Side-chain substitutions in a minibinder against a PRC-barrel protein

The target is a PRC-barrel domain-containing protein from the DPANN group.

Target sequence: MMDEEKRYSRQLIGKKVVTKSGKVFGEVSNMIFEIRTGEILQMILKNVTGYCEGLDLERTKQNEVLVPYSAVVALGDFVVVAEEDII

Starting binder sequence: QSYRLTIDALRNEALVERELRREVDSLARSGAEPDIPDKGAAGGLYEYEFGADSAADRRRLRRRIRRALRRGDADAFVRERAAIYVAFASQ

A model of the two together, with the target as the first chain:
């Protein structure tokens, strides 16, 4: 799935997040990582769509939508997530 | 207590060092090995830093970190981990 090129976490910020079926969730505004392991745990979204709001996903204390990074199935011009791994 | 930070928080070197020293203390008390991901289909900071042909580099980093912990060289451990995170956050 992931390729041979380096991918920095900051390269994901600003990308649109879409499902495999083409539904738009919003765009990546930040990420939460685990400092001990270096793992990226969650993406924080901004400009979330009504579709995404209707899913009642986990949110930060600042009411920002969280999407687990483990749900990402493809990275390109978009961040593609598997909705079944989120809900 | 959580070791979770946002990417923007990584620019705070003092915060990063404080959290990593907590890890060093915890590992020293338990004798556990540090958790360094071996690979990532989803990726982590180590995968991004080392690139596609990086298995040897990950092994070398793991050995350096283990050696630092075994010697009780907390400053070396913190420097190695914090430098990666700060460089990553500066991209």
């Amino acid at each position: 799935m992931m390729d041979e090129e380096k991918r920095y976490s900051r390269q994901l910020i600003g990308k649109k997040v879409v499902t495999k079926s083409g539904k738009v969730f919003g765009e990546v505004s930040n990420m939460i990582f685990e400092i001990r392991t270096g793992e990226i745990l969650q993406m924080i979204l901004k400009n979330v769509t009504g579709y995404c709001e209707g899913l009642d996903l986990e949110r930060t204390k600042q009411n920002e939508v969280l999407v687990p990074y483990s749900a990402v199935v493809a990275l390109g011009d978009f961040v593609v997530v598997a909705e079944e791994d989120i809900i | 207590q959580s070791y979770r930070l946002t990417i923007d928080a990584l620019r705070n070197e003092a915060l990063v060092e404080r959290e990593l020293r907590r890890e060093v203390d915890s590992l020293a008390r338990s004798g556990a090995e540090p958790d360094i991901p071996d690979k990532g289909a989803a990726g982590g900071l180590y995968e991004y830093e080392f690139g596609a042909d990086s298995a040897a580099d990950r092994r070398r980093l793991r050995r350096r970190i283990r050696r630092a912990l075994r010697r009780g060289d907390a400053d070396a451990f913190v420097r190695e981990r914090a430098a990666i995170y700060v460089a990553f956050a500066s991209q």

Every structure and every effect on binding described here is predicted by computation rather than measured.

Problem 1. What follows from changing the starting binder by Y to F at position 48 and R to N at position 81?

Solution. Computed binding goes down, so the start remains the working design, the best so far. The binder's loop residue Y48 lies against target R7 and Y8, while its helical R81 hydrogen-bonds to the backbone of target I35 and R36. Asparagine may be too short for those bonds, but the variant cannot be placed reliably and neither substitution is isolated.

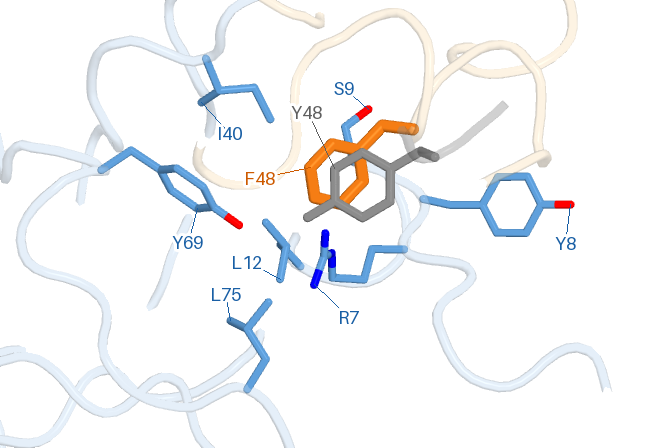
Y to F at position 48, with the old side chain gray, the new one orange and target residues, including R7 and Y8, blue. In every panel, a dashed line is a polar contact in that particular model; the text goes by what most predictions agree on, which may be fewer bonds.

Problem 2. How does Y to K at position 46, in a binder loop, fare?

Solution. It is predicted to boost binding greatly, and K46 enters the working design. The tyrosine rests on target T37 and G38, whereas lysine forms a salt bridge with target E39. Charge pairing plausibly helps, though the binder also moves: its T6 and Y85 gain packing on target N30 and F33, while its L45 loses a backbone hydrogen bond to target G38 and its Y48 leaves target Y8.

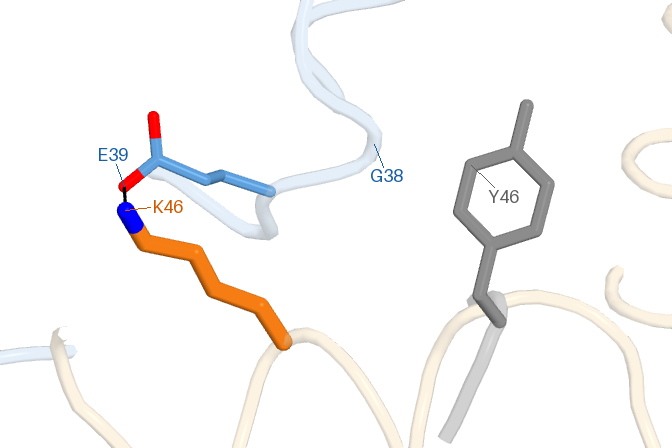
Y to K at position 46 near target G38 and E39, with the old binder overlaid on the new pose.

Problem 3. What does Y to D at binder position 48 do?

Solution. Computed binding is about the same, and Y48 stays. Although the binder shifts, neither residue holds a steady target contact here, which may be why such different chemistry is tolerated.

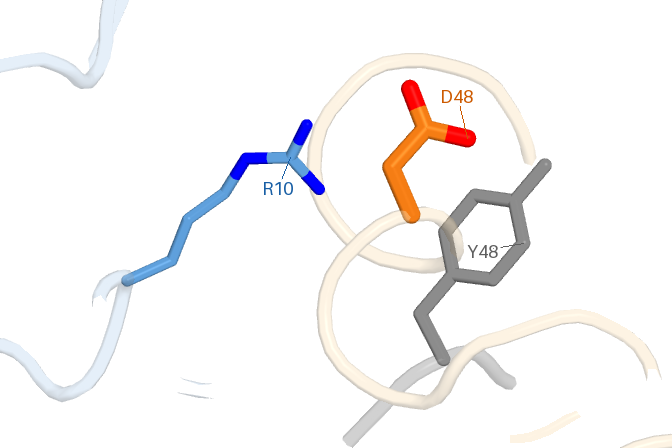
Y to D at position 48 with target R10, the old binder overlaid on the new pose.

Problem 4. What is the effect of Q to W at position 91, the binder's C-terminus?

Solution. Computed binding goes down sharply, so Q91 is kept. Glutamine only grazes target R10, and the tryptophan variant has no dependable bound arrangement. A bulky ring may fit poorly here, but so light an original contact explains little.

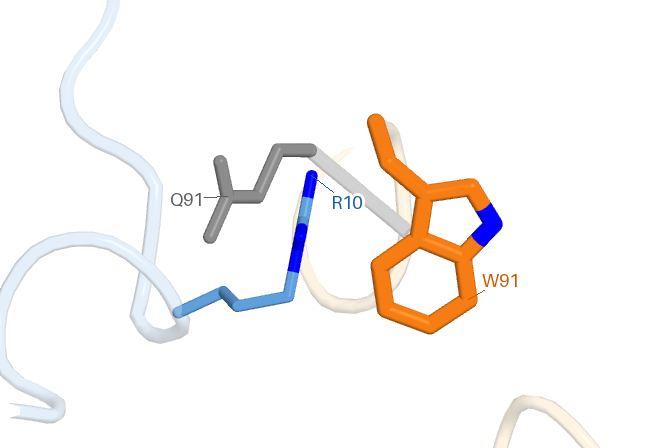
Q to W at position 91 beside target R10.

Problem 5. How does the binder respond to F to A at position 88, in its fourth helix?

Solution. The substitution is predicted to diminish binding and is dropped. Phenylalanine sits against target S9, F33 and I40, while alanine makes no lasting contact. Uncovering this largely nonpolar patch probably accounts for the loss, even though binder Y48 regains target Y8.

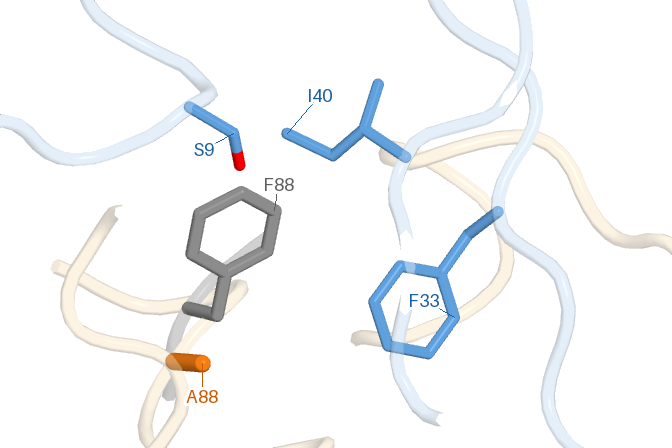
F to A at position 88 with target S9, F33 and I40.

Problem 6. What happens with Y to F at position 3, in the binder's opening loop?

Solution. Computed binding goes down, and Y3 remains. Both rings lie against target I35 and R36, and both residues make a backbone hydrogen bond with that isoleucine. The binder moves when the hydroxyl is removed, but these contacts do not explain the decline.

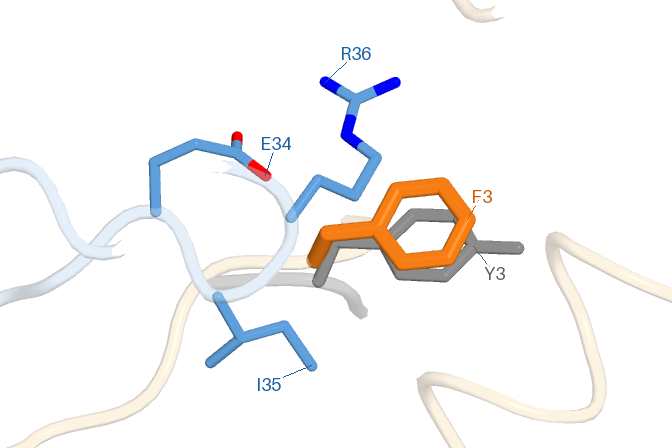
Y to F at position 3 with target E34, I35 and R36.

Problem 7. What comes of F to H at binder position 88?

Solution. Predicted binding holds roughly level, so F88 stays. Histidine packs against target Y8, S9 and F33 and hydrogen-bonds to the serine. Elsewhere, binder D8 gains a salt bridge with target R10, and binder Y85 leaves target F33. A polar ring apparently can stand in for phenylalanine, though its new bonds bring no net advantage.

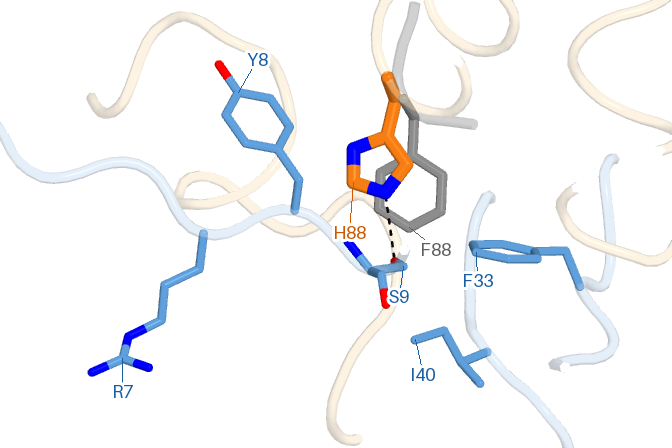
F to H at position 88 with target Y8, S9, F33 and I40.

Problem 8. What about F to Y at binder position 88?

Solution. Computed binding is essentially unchanged, as is the working design. In a shifted pose, tyrosine leaves the phenylalanine's patch to lie against target R10, hydrogen-bonding to it through the binder backbone. Taken with alanine and histidine, this suggests that a ring large enough to reach the target matters more than its exact partners.

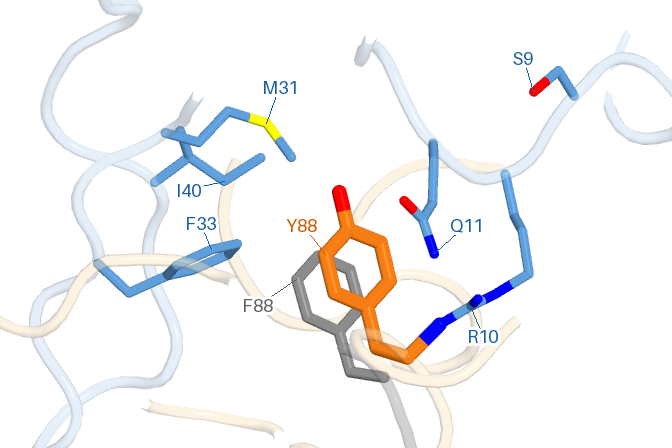
F to Y at position 88 with target S9, R10, F33 and I40.

Problem 9. How does the binder fare with R to Y at position 81 and Q to Y at position 91?

Solution. The pair is predicted to diminish binding severely and is discarded. The variant has no trustworthy placement. Losing the arginine's hydrogen bonds to the backbone of target I35 and R36 could be responsible, as could a ring at binder position 91 near target R10, echoing tryptophan there.

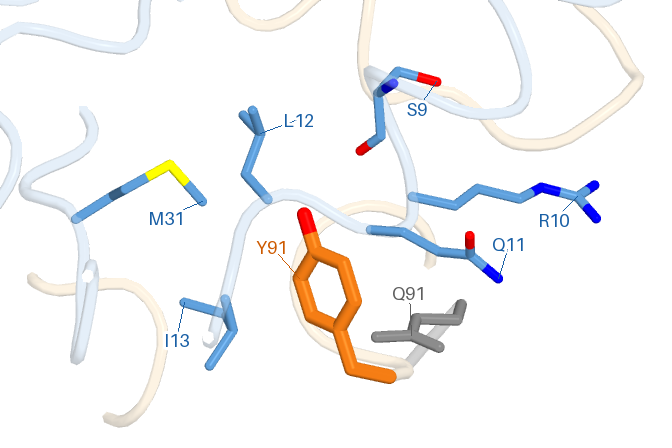
Q to Y at position 91 near target S9, R10 and Q11, with the variant overlaid on the earlier pose.

Problem 10. What does L to V at position 10, in the binder's first helix, do?

Solution. Computed binding goes down steeply, and L10 is retained. Leucine presses on target F33, while with valine the complex is uncertain. Valine is shorter and less suited to helices, so it may miss that ring or unsettle the helix despite being hydrophobic too.

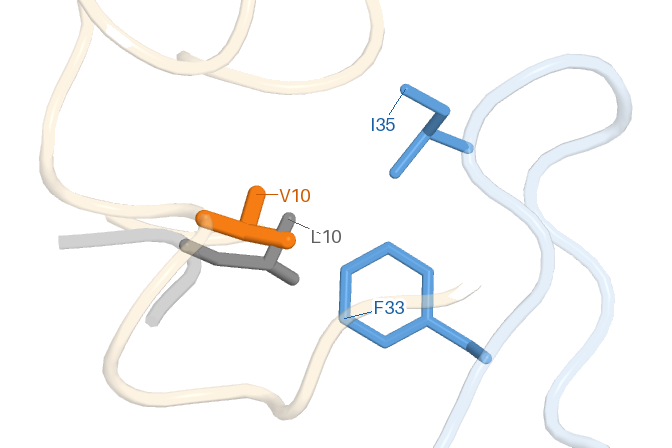
L to V at position 10 with target F33 and I35.

Problem 11. What results from T to F at position 6 and F to G at position 88 of the binder?

Solution. A large fall in predicted binding rules this variant out. Binder T6, on a strand, touches target N30, and binder F88 covers target S9, F33 and I40. The new contacts cannot be assigned. Glycine probably forfeits packing as alanine does, but its share of the loss is unknown.

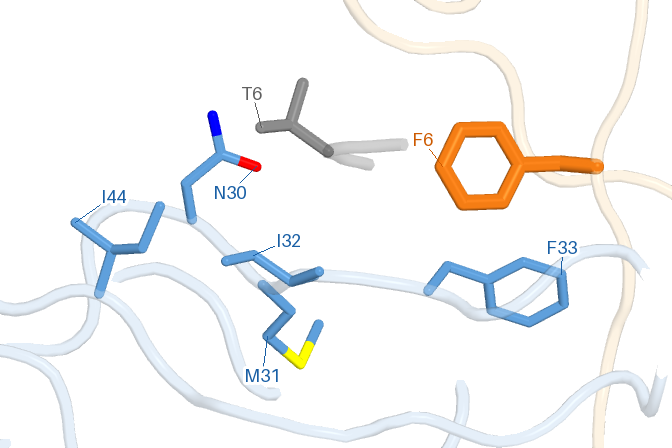
T to F at position 6 near target N30, M31 and I32, with the variant overlaid on the earlier pose.

Problem 12. How do I to V at position 7 and R to D at position 81 affect the binder?

Solution. Computed binding goes far down, with no settled pose, and neither is kept. Binder I7, in the first helix, packs against target M31 and F33. Valine may weaken that packing, and aspartate cannot donate the arginine's hydrogen bonds to the target backbone. Either could contribute.

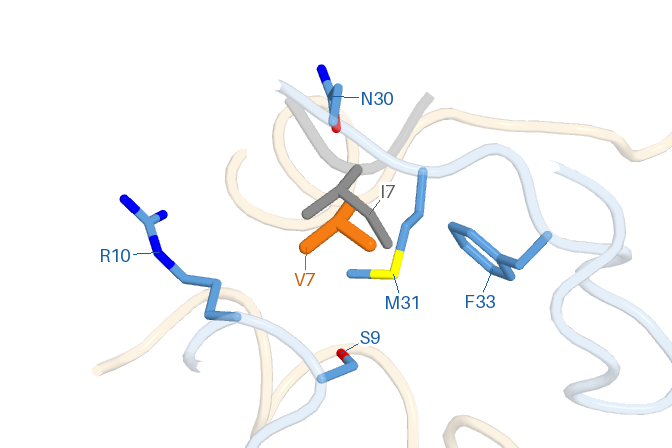
I to V at position 7 with target N30, M31 and F33.

Problem 13. How do I to F at position 7 and E to L at position 47 affect the binder?

Solution. Computed binding goes up, and both join the working design. Binder F7 preserves the backbone hydrogen bonds to target N30 and M31 and the packing on M31 and F33, and also reaches target I13. Binder L47, in a loop, brushes target G38, where glutamate has no steady contact. The pose shifts, and binder T6 and Y85 lose packing on target N30 and F33. Fuller nonpolar contact may explain the gain, but neither substitution is tested alone.

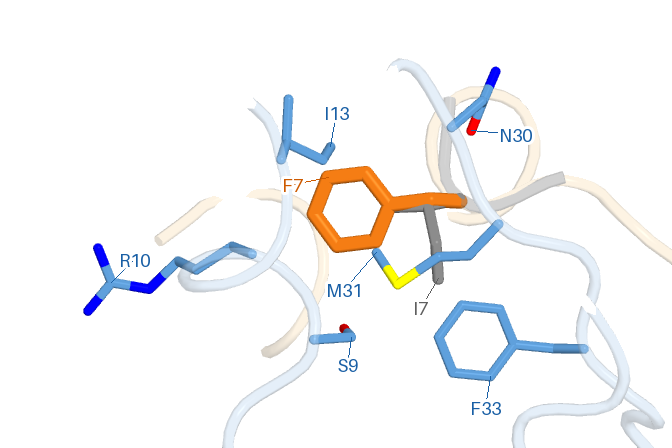
I to F at position 7 with target I13, N30, M31 and F33.

Problem 14. What follows from D to M at position 53, in a binder loop?

Solution. It is predicted to diminish binding greatly, so D53 stays. Aspartate only skims target K6, and the methionine variant cannot be positioned with confidence. Lost charge attraction or an altered loop is possible, but that faint contact hardly explains the size of the drop.

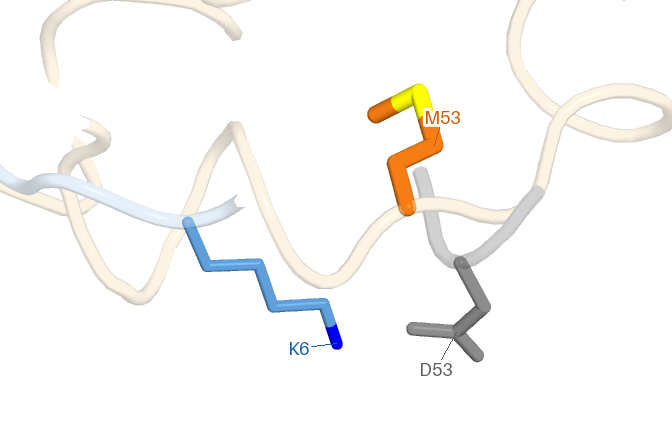
D to M at position 53 near target K6, with the variant overlaid on the earlier pose.

Problem 15. What happens with K to E at position 39 and L to V at position 47, both binder loop sites?

Solution. Computed binding goes down heavily, and both are rejected. Binder position 39 has no steady target contact before or after, while valine settles against target G38 in a shifted pose. These contacts leave the loss unexplained.

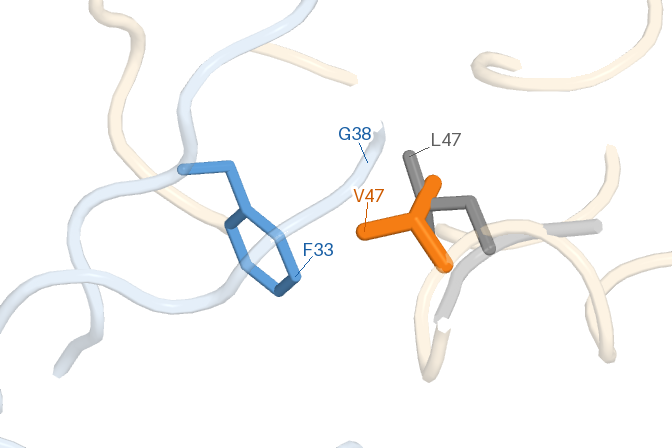
L to V at position 47 with target F33 and G38.

Problem 16. What is the effect of Y to F at position 3 with T to S at position 6 of the binder?

Solution. Predicted binding falls a long way, leaving the working design as it is. Binder Y3 lies on target R36 and shares a backbone hydrogen bond with target I35, while binder T6 lightly touches target N30 through F33. No reliable complex emerges for the variant. F3 alone is unfavorable in an earlier working design, and serine may add to that by supporting the strand less well.

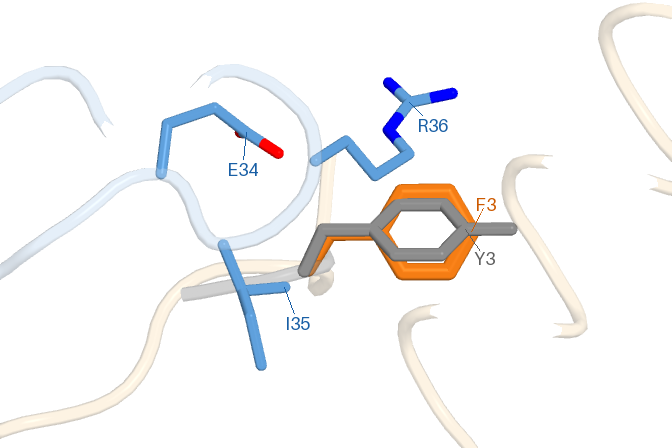
Y to F at position 3 beside target E34, I35 and R36.

Problem 17. What comes of E to Y at position 23 and I to E at position 84, in the binder's second and fourth helices?

Solution. Together they are predicted to boost binding greatly and are carried forward. Binder Y23 packs against target R36, as the glutamate does, while position 84 has no steady contact either way. As the binder moves, its D8 and A41 gain backbone hydrogen bonds to target N30 and E39. Its E19 and P37 leave target I35 and T37, and its R81 loses the bond to target R36. An aromatic face may suit arginine's flat, charged end, but the credit belongs to the pair.

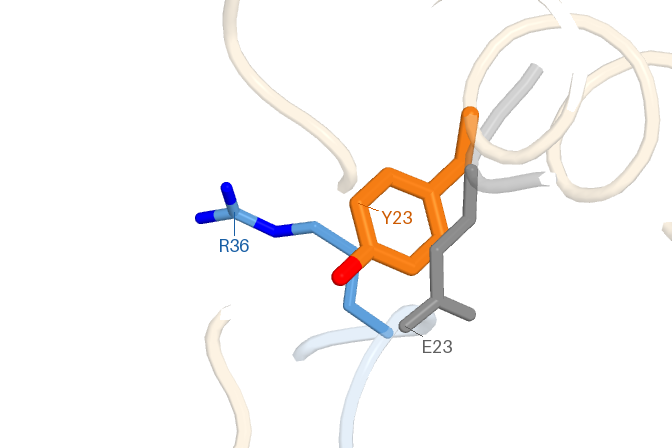
E to Y at position 23 beside target R36.

Problem 18. What comes of L to S at position 20 and L to F at position 61, in the binder's second and third helices?

Solution. Computed binding goes down drastically, and both leucines stay. Binder L20 rests on target I35, while binder L61 just reaches target R36 and T37. The variant's placement is uncertain. Serine may remove hydrophobic cover, or phenylalanine may crowd its neighbors.

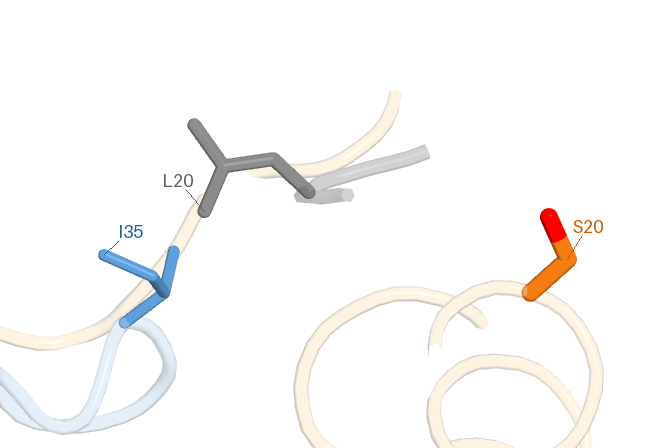
L to S at position 20 near target I35, with the variant overlaid on the earlier pose.

The best design overall carries F7, Y23, K46, L47 and E84. It has a confidently modelled interface and is predicted to bind far better than the start.

Final binder sequence: QSYRLTFDALRNEALVERELRRYVDSLARSGAEPDIPDKGAAGGLKLYEFGADSAADRRRLRRRIRRALRRGDADAFVRERAAEYVAFASQ

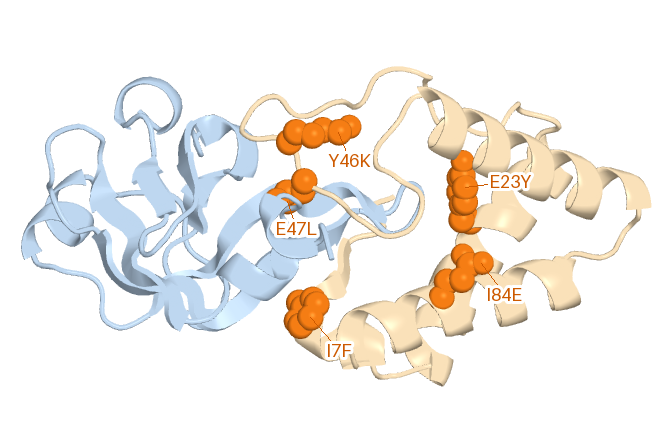
The final complex, with the target pale blue, the binder pale orange and side chains that differ from the start as orange spheres.

The predictions favor a binder that pairs its backbone with target M31, F33 and I35, here through positions 7, 5 and 3, and covers those residues with ample nonpolar side chains: binder L5, F7, L10 and L20. They also favor tyrosine at binder position 3 and a ring at 88, where phenylalanine, histidine and tyrosine perform alike. Binder Y23 against target R36, and binder L47, which ends up among target R7, Y8, S9, I40 and Y69, are supported only as members of paired substitutions.

Complementary charge near target E39 also appears favorable. Lysine at binder position 46 gives a large computed gain by itself, although binder R58 holds that salt bridge in the final complex.

The predictions disfavor valine at binder position 10, alanine at 88, phenylalanine at 3, methionine at 53 and tryptophan at 91. Every variant replacing binder R81 also fares worse, though always with another substitution alongside. A position that scarcely meets the target is not necessarily free to change.